# Designing a nanobody against NADH dehydrogenase subunit E

Target, NADH dehydrogenase subunit E from Clostridia: MKVQICIGSSCHLRGSETIVKTFNRLLKEEKLEAQVELCGSFCMGACSKGVSVKIGENIYHVKPEDAEDFFREVIRKEAAR

Starting nanobody, numbered sequentially: QVQLVESGGGLVQPGGSLRLSCAASGFSFNDENLESMGWFRQAPGQGLEAVAAIDVEDGSTYYADSVKGRFTISRDNSKNTLYLQMNSLRAEDTAVYYCAAILTYRDEEHIIHDYWGQGTLVTVSS

Modelled complex:
Amino acid sequence: MKVQICIGSSCHLRGSETIVKTFNRLLKEEKLEAQVELCGSFCMGACSKGVSVKIGENIYHVKPEDAEDFFREVIRKEAAR
Amino acid sequence: QVQLVESGGGLVQPGGSLRLSCAASGFSFNDENLESMGWFRQAPGQGLEAVAAIDVEDGSTYYADSVKGRFTISRDNSKNTLYLQMNSLRAEDTAVYYCAAILTYRDEEHIIHDYWGQGTLVTVSS
């Protein structure tokens, strides 16, 4: 499955590197690298809610401090299907 | 070595037009690792603003609301060049414009890489 992380945009750029690093680390630790494809995207995200993360047709707004919980609650569950 | 070099900036009157070019080297626009390209701008004293982007996989384009209907992003794969056509220019479009690209290398520790050009100045003034 593809997980697209928004790179760029004015008010939320500062969190995306942390989210990428967190997701990549957790994919390796949980051995999900074959099931999950991390991708960057330049997208016009919402300003105030967090970094835009797209999975299929769903768009989530993830704060860097919530990255581990988001991975476990959304990404890991989708990869287990 | 990935490089992005912008050109085509300059001084233009309100209502005028410019076309920016971004010549890429170190990768091909047909490269399977290329995810997206885009144009960003920074006005004096302001943060970086996304202007337009293209997703390589599905060809979809994105525009800031402030430029919709006036700006068009395009690319010429044979020339390895990204373009931004800017029409009906306004004073608030004055900024340094940057070309950017995202490449993904699955075999690396840092799998998502963003590359940026040096910028080209666009000044819209009477």

All structures and binding effects here come from computed models of the complex, not from measurements.

## The binder's CDR3 and CDR1 loops

**Problem 1.** Binder aspartate 58 goes to threonine and histidine 110 to tyrosine. Is the predicted effect on affinity enhancing, neutral or detrimental?

**Solution.** Enhancing, so this becomes the working design. His110 only grazes target Lys21, whereas Tyr110 lies against target Leu27, Glu37 and Leu38. It also hydrogen-bonds to the backbone of target Val36 and, through its own backbone, to Asn24. Binder Thr104 gains a hydrogen bond to target Gly40, while binder Arg106 loses its salt bridge to Glu37. Position 58 has no stable partner either way, making tyrosine the likelier, though unproven, contributor.

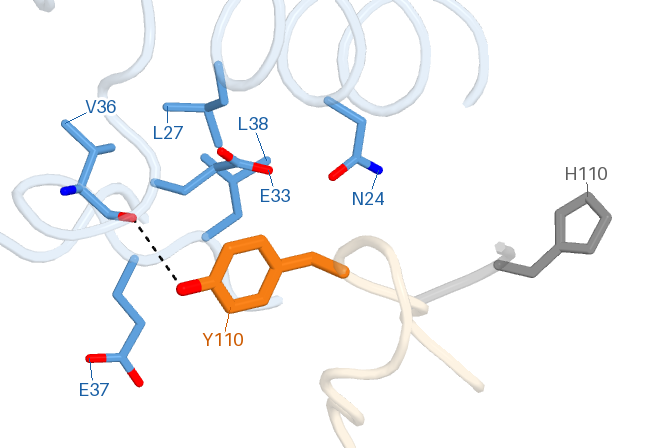
Histidine 110 to tyrosine near target Asn24, Leu27, Glu37 and Leu38, with the old binder overlaid on the new pose (old side chain gray, new orange, target blue). These views use one predicted model apiece and draw its polar contacts as dashes; the discussion ignores those that don't recur across predictions.

**Problem 2.** True or false: changing binder tyrosine 110 to leucine and aspartate 114 to phenylalanine leaves predicted binding about equal.

**Solution.** False; it is far worse, and both are discarded. No reliable complex emerges. Leucine lacks tyrosine's ring and hydroxyl, and phenylalanine may crowd target Ile7, where Asp114 rests. Either could be responsible.

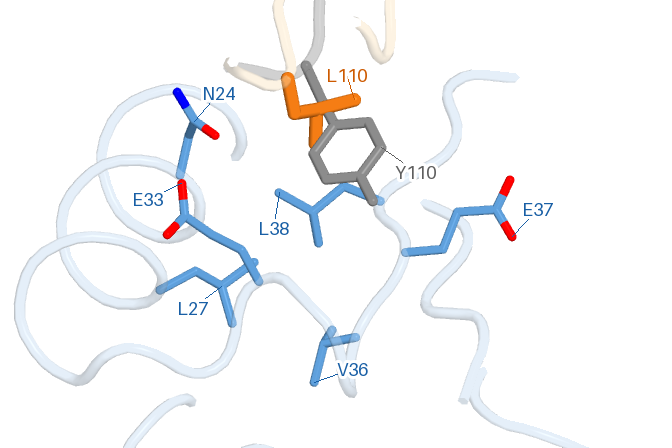
Tyrosine 110 to leucine, with target Leu27, Val36, Glu37 and Leu38.

**Problem 3.** Should changing binder glutamate 35 to asparagine be avoided?

**Solution.** No, it boosts predicted binding and is kept. Glu35 touches target Cys39 but sits near the like-charged target Glu37. Asn35 retains Cys39, adds contact with target Gly40 and hydrogen-bonds to its backbone. A shorter polar side chain seems to fit this strand better.

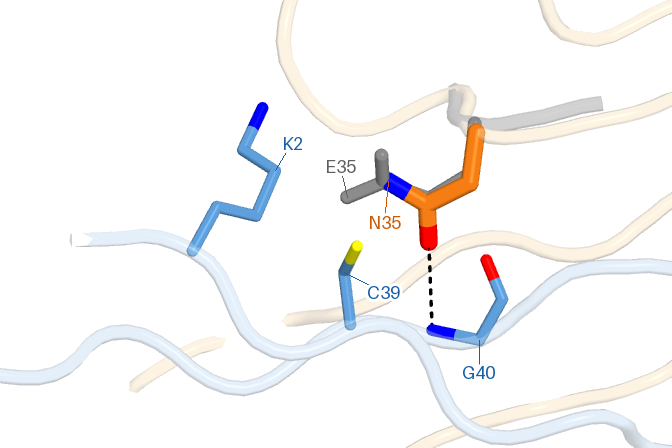
Glutamate 35 to asparagine, with target Lys2, Cys39 and Gly40.

**Problem 4.** Does changing binder threonine 104 to leucine reduce modelled binding?

**Solution.** Yes, sharply, so threonine stays. Thr104 rests on target Cys39 and hydrogen-bonds to the Gly40 backbone, whereas the variant cannot be placed with confidence. Leucine's extra bulk and missing hydroxyl are plausible causes.

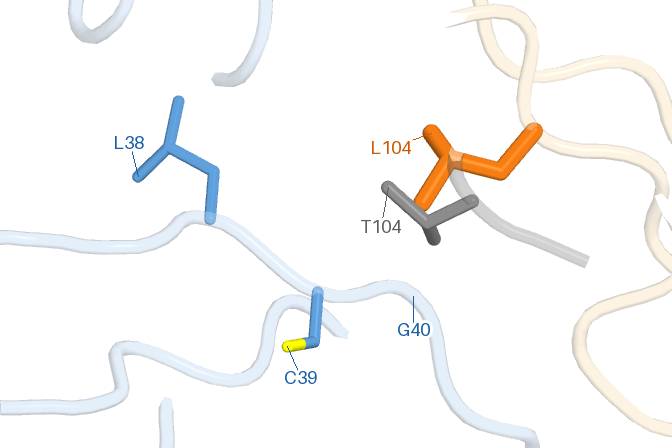
Threonine 104 to leucine, with target Leu38, Cys39 and Gly40.

## Around target Phe42 and the Asn24 helix

**Problem 5.** Does changing binder serine 36 to methionine and glutamate 109 to tyrosine lower affinity?

**Solution.** No, predicted affinity seems steady, and neither is adopted. Met36 adds target Ser41 to serine's contact with Phe42. Tyr109 lies against target Asn24 and Lys28 but gives up glutamate's salt bridge to that lysine. Gains and losses may cancel.

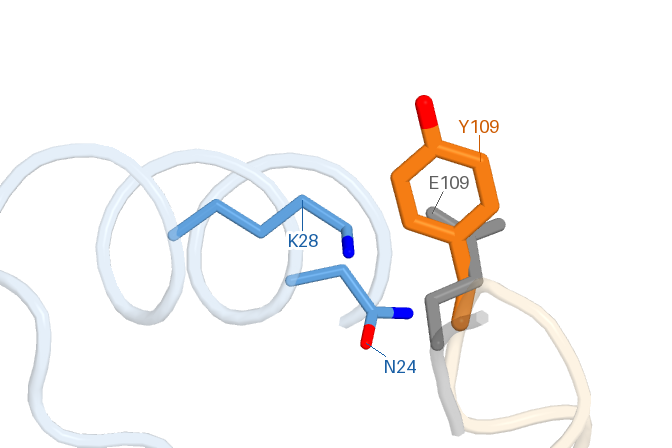
Glutamate 109 to tyrosine, with target Asn24 and Lys28.

**Problem 6.** Binder serine 36 to glycine and tyrosine 62 to phenylalanine: keep or toss?

**Solution.** Either, as computed binding is about the same; the working design stands. Gly36 now only brushes target Phe42, and Phe62 loses tyrosine's steady contact with target Met44. Neither original contact appears essential.

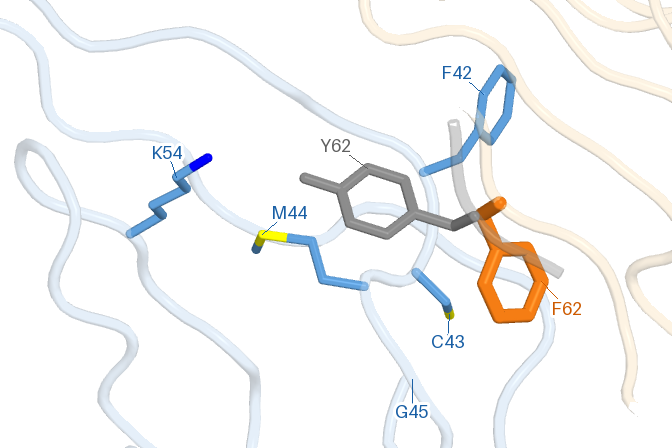
Tyrosine 62 to phenylalanine, with target Phe42, Cys43 and Met44.

**Problem 7.** Is changing binder serine 36 to arginine enhancing, neutral or detrimental for predicted affinity?

**Solution.** Strongly detrimental, and it is dropped. Ser36 sits against target Phe42, but arginine leaves no trustworthy binding arrangement. Since methionine is tolerated, length alone is an unlikely cause. Burying a bulky charged group may be the difficulty.

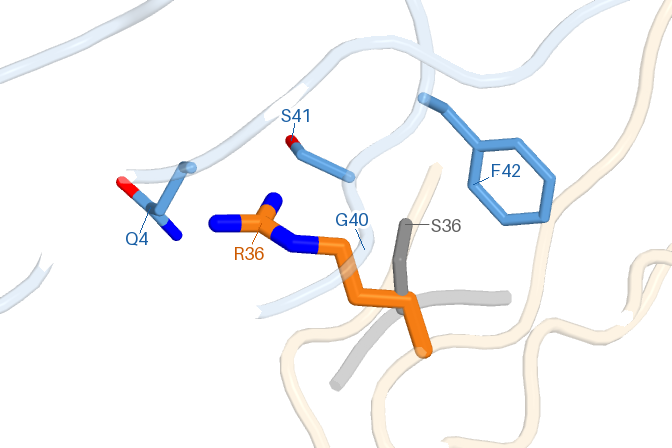
Serine 36 to arginine, with target Gln4, Ser41 and Phe42.

**Problem 8.** True or false: with binder serine 36 to glutamine and isoleucine 102 to valine, expected binding roughly matches the working design's.

**Solution.** False; the variant is predicted to bind better, and both substitutions carry forward. Gln36 keeps the contact with target Phe42, adds Ser41 and hydrogen-bonds to the Phe42 backbone. The smaller Val102 releases Ser41 but retains target Ile7, Gly40 and Phe42. Binder Tyr110 loses its bond to target Val36. A neutral amide reaching the strand's backbone could explain the gain, though neither substitution is tested alone.

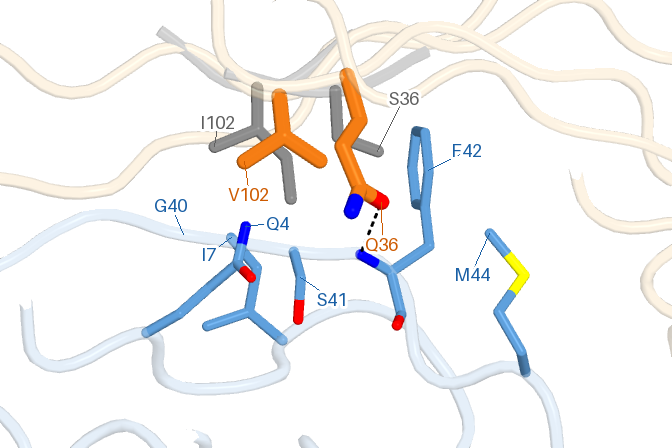
Serine 36 to glutamine and isoleucine 102 to valine, with target Ile7, Gly40, Ser41 and Phe42.

## Along the target strand from Val36 to Phe42

**Problem 9.** Should changing binder asparagine 35 to tyrosine together with threonine 104 to glutamate be avoided?

**Solution.** Yes, predicted binding drops steeply, and the pair is rejected. Both original residues hydrogen-bond to the backbone of target Gly40, and the variant finds no dependable placement. Larger side chains probably fit poorly so close to the strand.

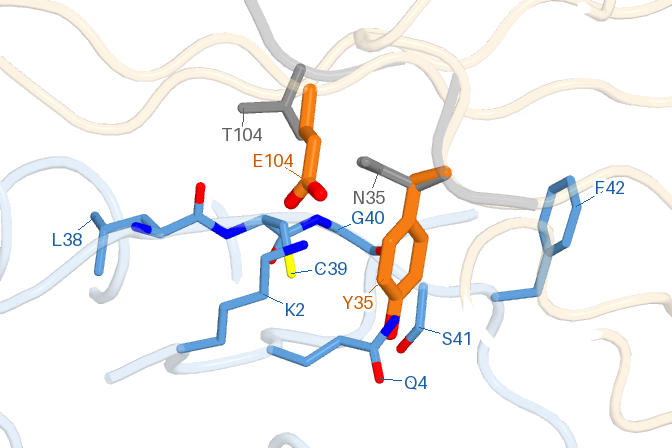
Asparagine 35 to tyrosine and threonine 104 to glutamate, overlaid on the earlier design's pose near target Cys39 and Gly40.

**Problem 10.** Does changing binder glutamine 36 to alanine and tyrosine 110 to arginine reduce computed binding?

**Solution.** Yes, greatly, so neither is kept. Ala36 still touches target Phe42 but loses Ser41 and the backbone hydrogen bond. Arg110 has no lasting partner, abandoning target Asn24, Leu27, Glu37 and Leu38. Both sites lose contacts, so the blame cannot be divided.

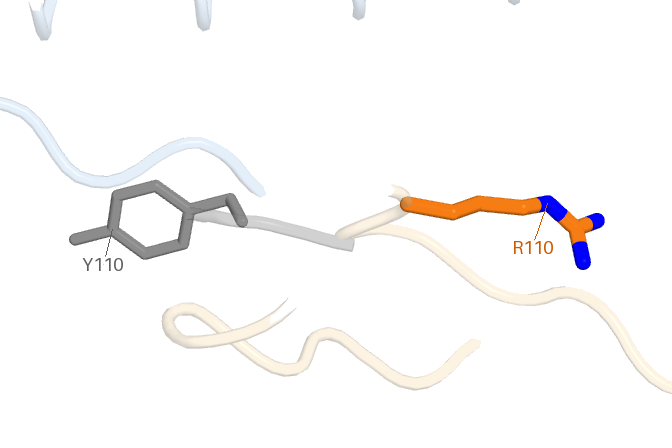
Tyrosine 110 to arginine, with the old binder overlaid on the new pose.

**Problem 11.** Does changing binder asparagine 35 to aspartate and glutamate 108 to glycine lower affinity?

**Solution.** No, modelled affinity seems steady, and the working design is unchanged. Asp35 preserves the hydrogen bond to target Gly40 and touches Cys39, while position 108 only skims target Lys28 either way. This suggests that size and hydrogen bonding matter more at position 35 than neutrality.

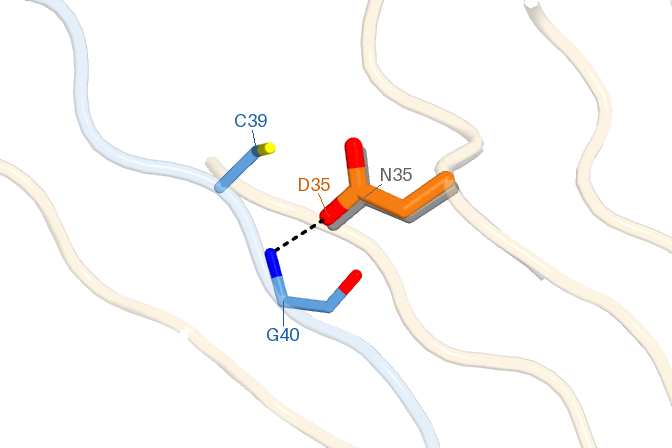
Asparagine 35 to aspartate, with target Cys39 and Gly40.

## Target Lys2, Ile7, Met44 and their neighbours

**Problem 12.** Binder glutamate 57 to arginine and tyrosine 62 to arginine: keep or toss?

**Solution.** Toss; predicted binding worsens. Arg57 replaces a salt bridge to target Lys2 with a like-charge pairing, and binder Asp55 loses its hydrogen bond to target Gln4. Arg62 keeps contact with target Met44 and adds a bond to the Phe42 backbone, so repulsion at 57 is the likelier cause.

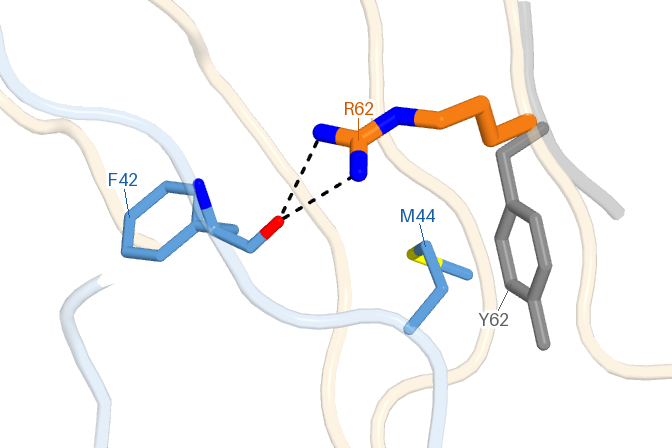
Tyrosine 62 to arginine, with target Phe42 and Met44.

**Problem 13.** Binder glutamate 57 goes to arginine and alanine 100 to valine. Is the expected effect on affinity enhancing, neutral or detrimental?

**Solution.** Strongly detrimental, and both are set aside. Arg57 again faces target Lys2, and the bond to target Gln4 again disappears. Val100 touches target Phe42 as alanine does. The steeper fall than in the previous round might reflect crowding by valine, or earlier compensation by Arg62.

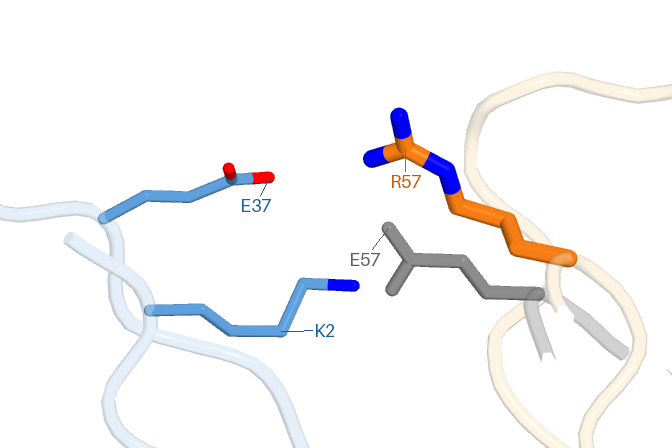
Glutamate 57 to arginine, with target Lys2 and Glu37.

**Problem 14.** True or false: changing binder tyrosine 62 to phenylalanine and valine 102 to threonine leaves modelled binding about equal.

**Solution.** False; it is much worse, and neither is retained. The contacts explain little, since both positions keep their partners, though binder Glu57 loses some contact with target Lys2. Phe62 is tolerated in round 6, so suspicion falls on threonine's hydroxyl beside the nonpolar target Ile7 and Phe42.

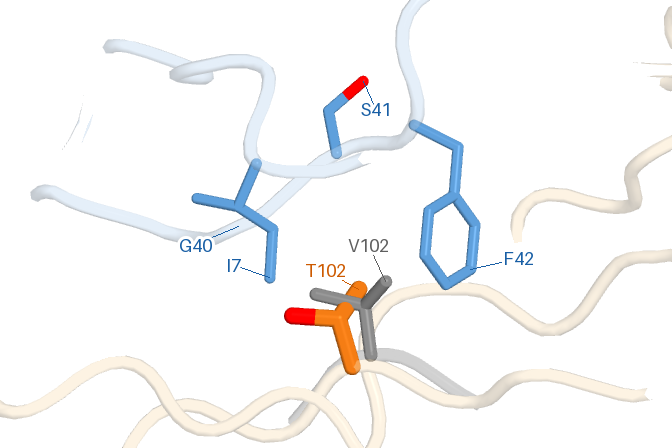
Valine 102 to threonine, with target Ile7, Gly40 and Phe42.

**Problem 15.** Should changing binder tyrosine 62 to glutamate and glutamate 108 to glutamine be avoided?

**Solution.** Not necessarily; the pair is predicted to be neutral, though it is not adopted. Glu62 still meets target Met44, and Gln108 merely brushes target Glu33 as well as Lys28. Contacts elsewhere come and go, and both positions appear permissive.

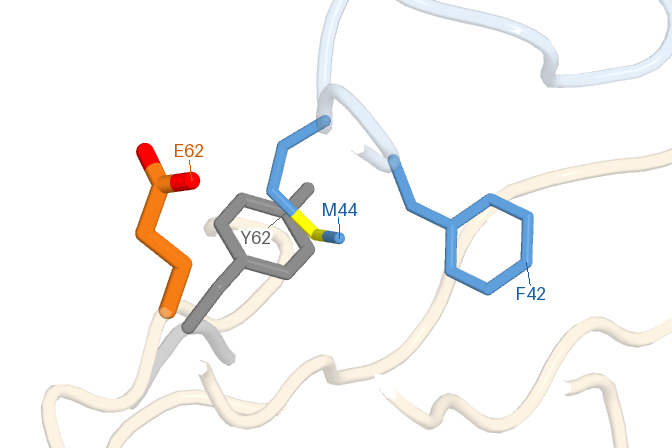
Tyrosine 62 to glutamate, with target Phe42 and Met44.

**Problem 16.** Does changing binder threonine 104 to serine and aspartate 114 to proline reduce predicted binding?

**Solution.** Yes, severely, and both are discarded. Ser104 loses the hydrogen bond to target Gly40 and scarcely reaches Cys39. Pro114 keeps target Ile7 and adds Leu13, but binder Glu109 and Tyr110 lose their interactions with target Asn24. Threonine's methyl may orient its hydroxyl, or proline may reshape CDR3; this round cannot separate the two.

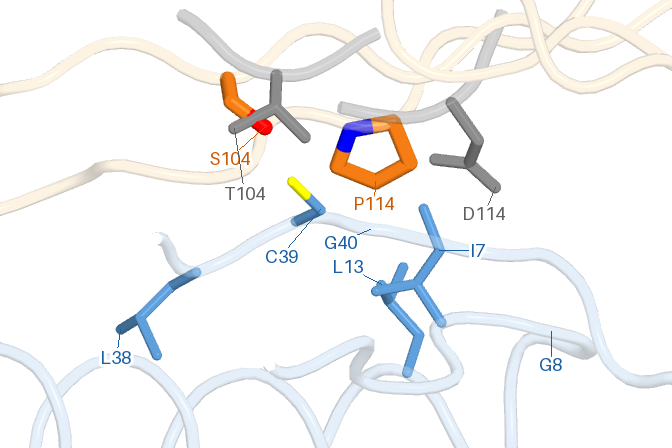
Threonine 104 to serine and aspartate 114 to proline, with target Ile7, Leu13, Cys39 and Gly40.

## The whole interface

The best design comes from round 8 and is predicted to bind far better than the start, in a confidently modelled complex. Its new residues are Asn35, Gln36, Thr58, Val102 and Tyr110.

Final sequence: QVQLVESGGGLVQPGGSLRLSCAASGFSFNDENLNQMGWFRQAPGQGLEAVAAIDVETGSTYYADSVKGRFTISRDNSKNTLYLQMNSLRAEDTAVYYCAAVLTYRDEEYIIHDYWGQGTLVTVSS

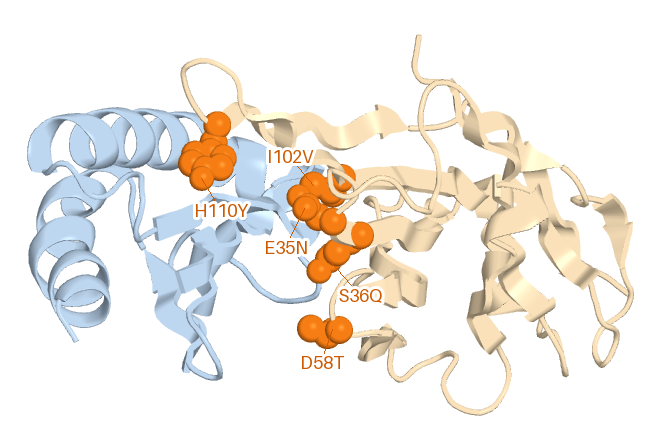
The final complex, with the target pale blue, the binder pale orange and side chains that differ from the start as orange spheres.

The predictions favor a binder that hydrogen-bonds to the target's backbone at Gly40 and Phe42. That means a short polar residue at binder position 35, threonine at 104 and probably glutamine at 36. They also favor compact nonpolar binder residues, Ala100 and Val102, against target Phe42. On the flanks, they prefer binder Tyr110 across target Leu27, Glu37 and Leu38, and binder Glu57 opposite target Lys2. Binder positions 62 and 108 appear more forgiving.

The clearest binder substitutions to avoid are arginine at 36 and leucine at 104. Paired substitutions also caution, less directly, against bulk at 35 or 100, positive charge at 57, polarity at 102, and replacing Thr104, Tyr110 or Asp114.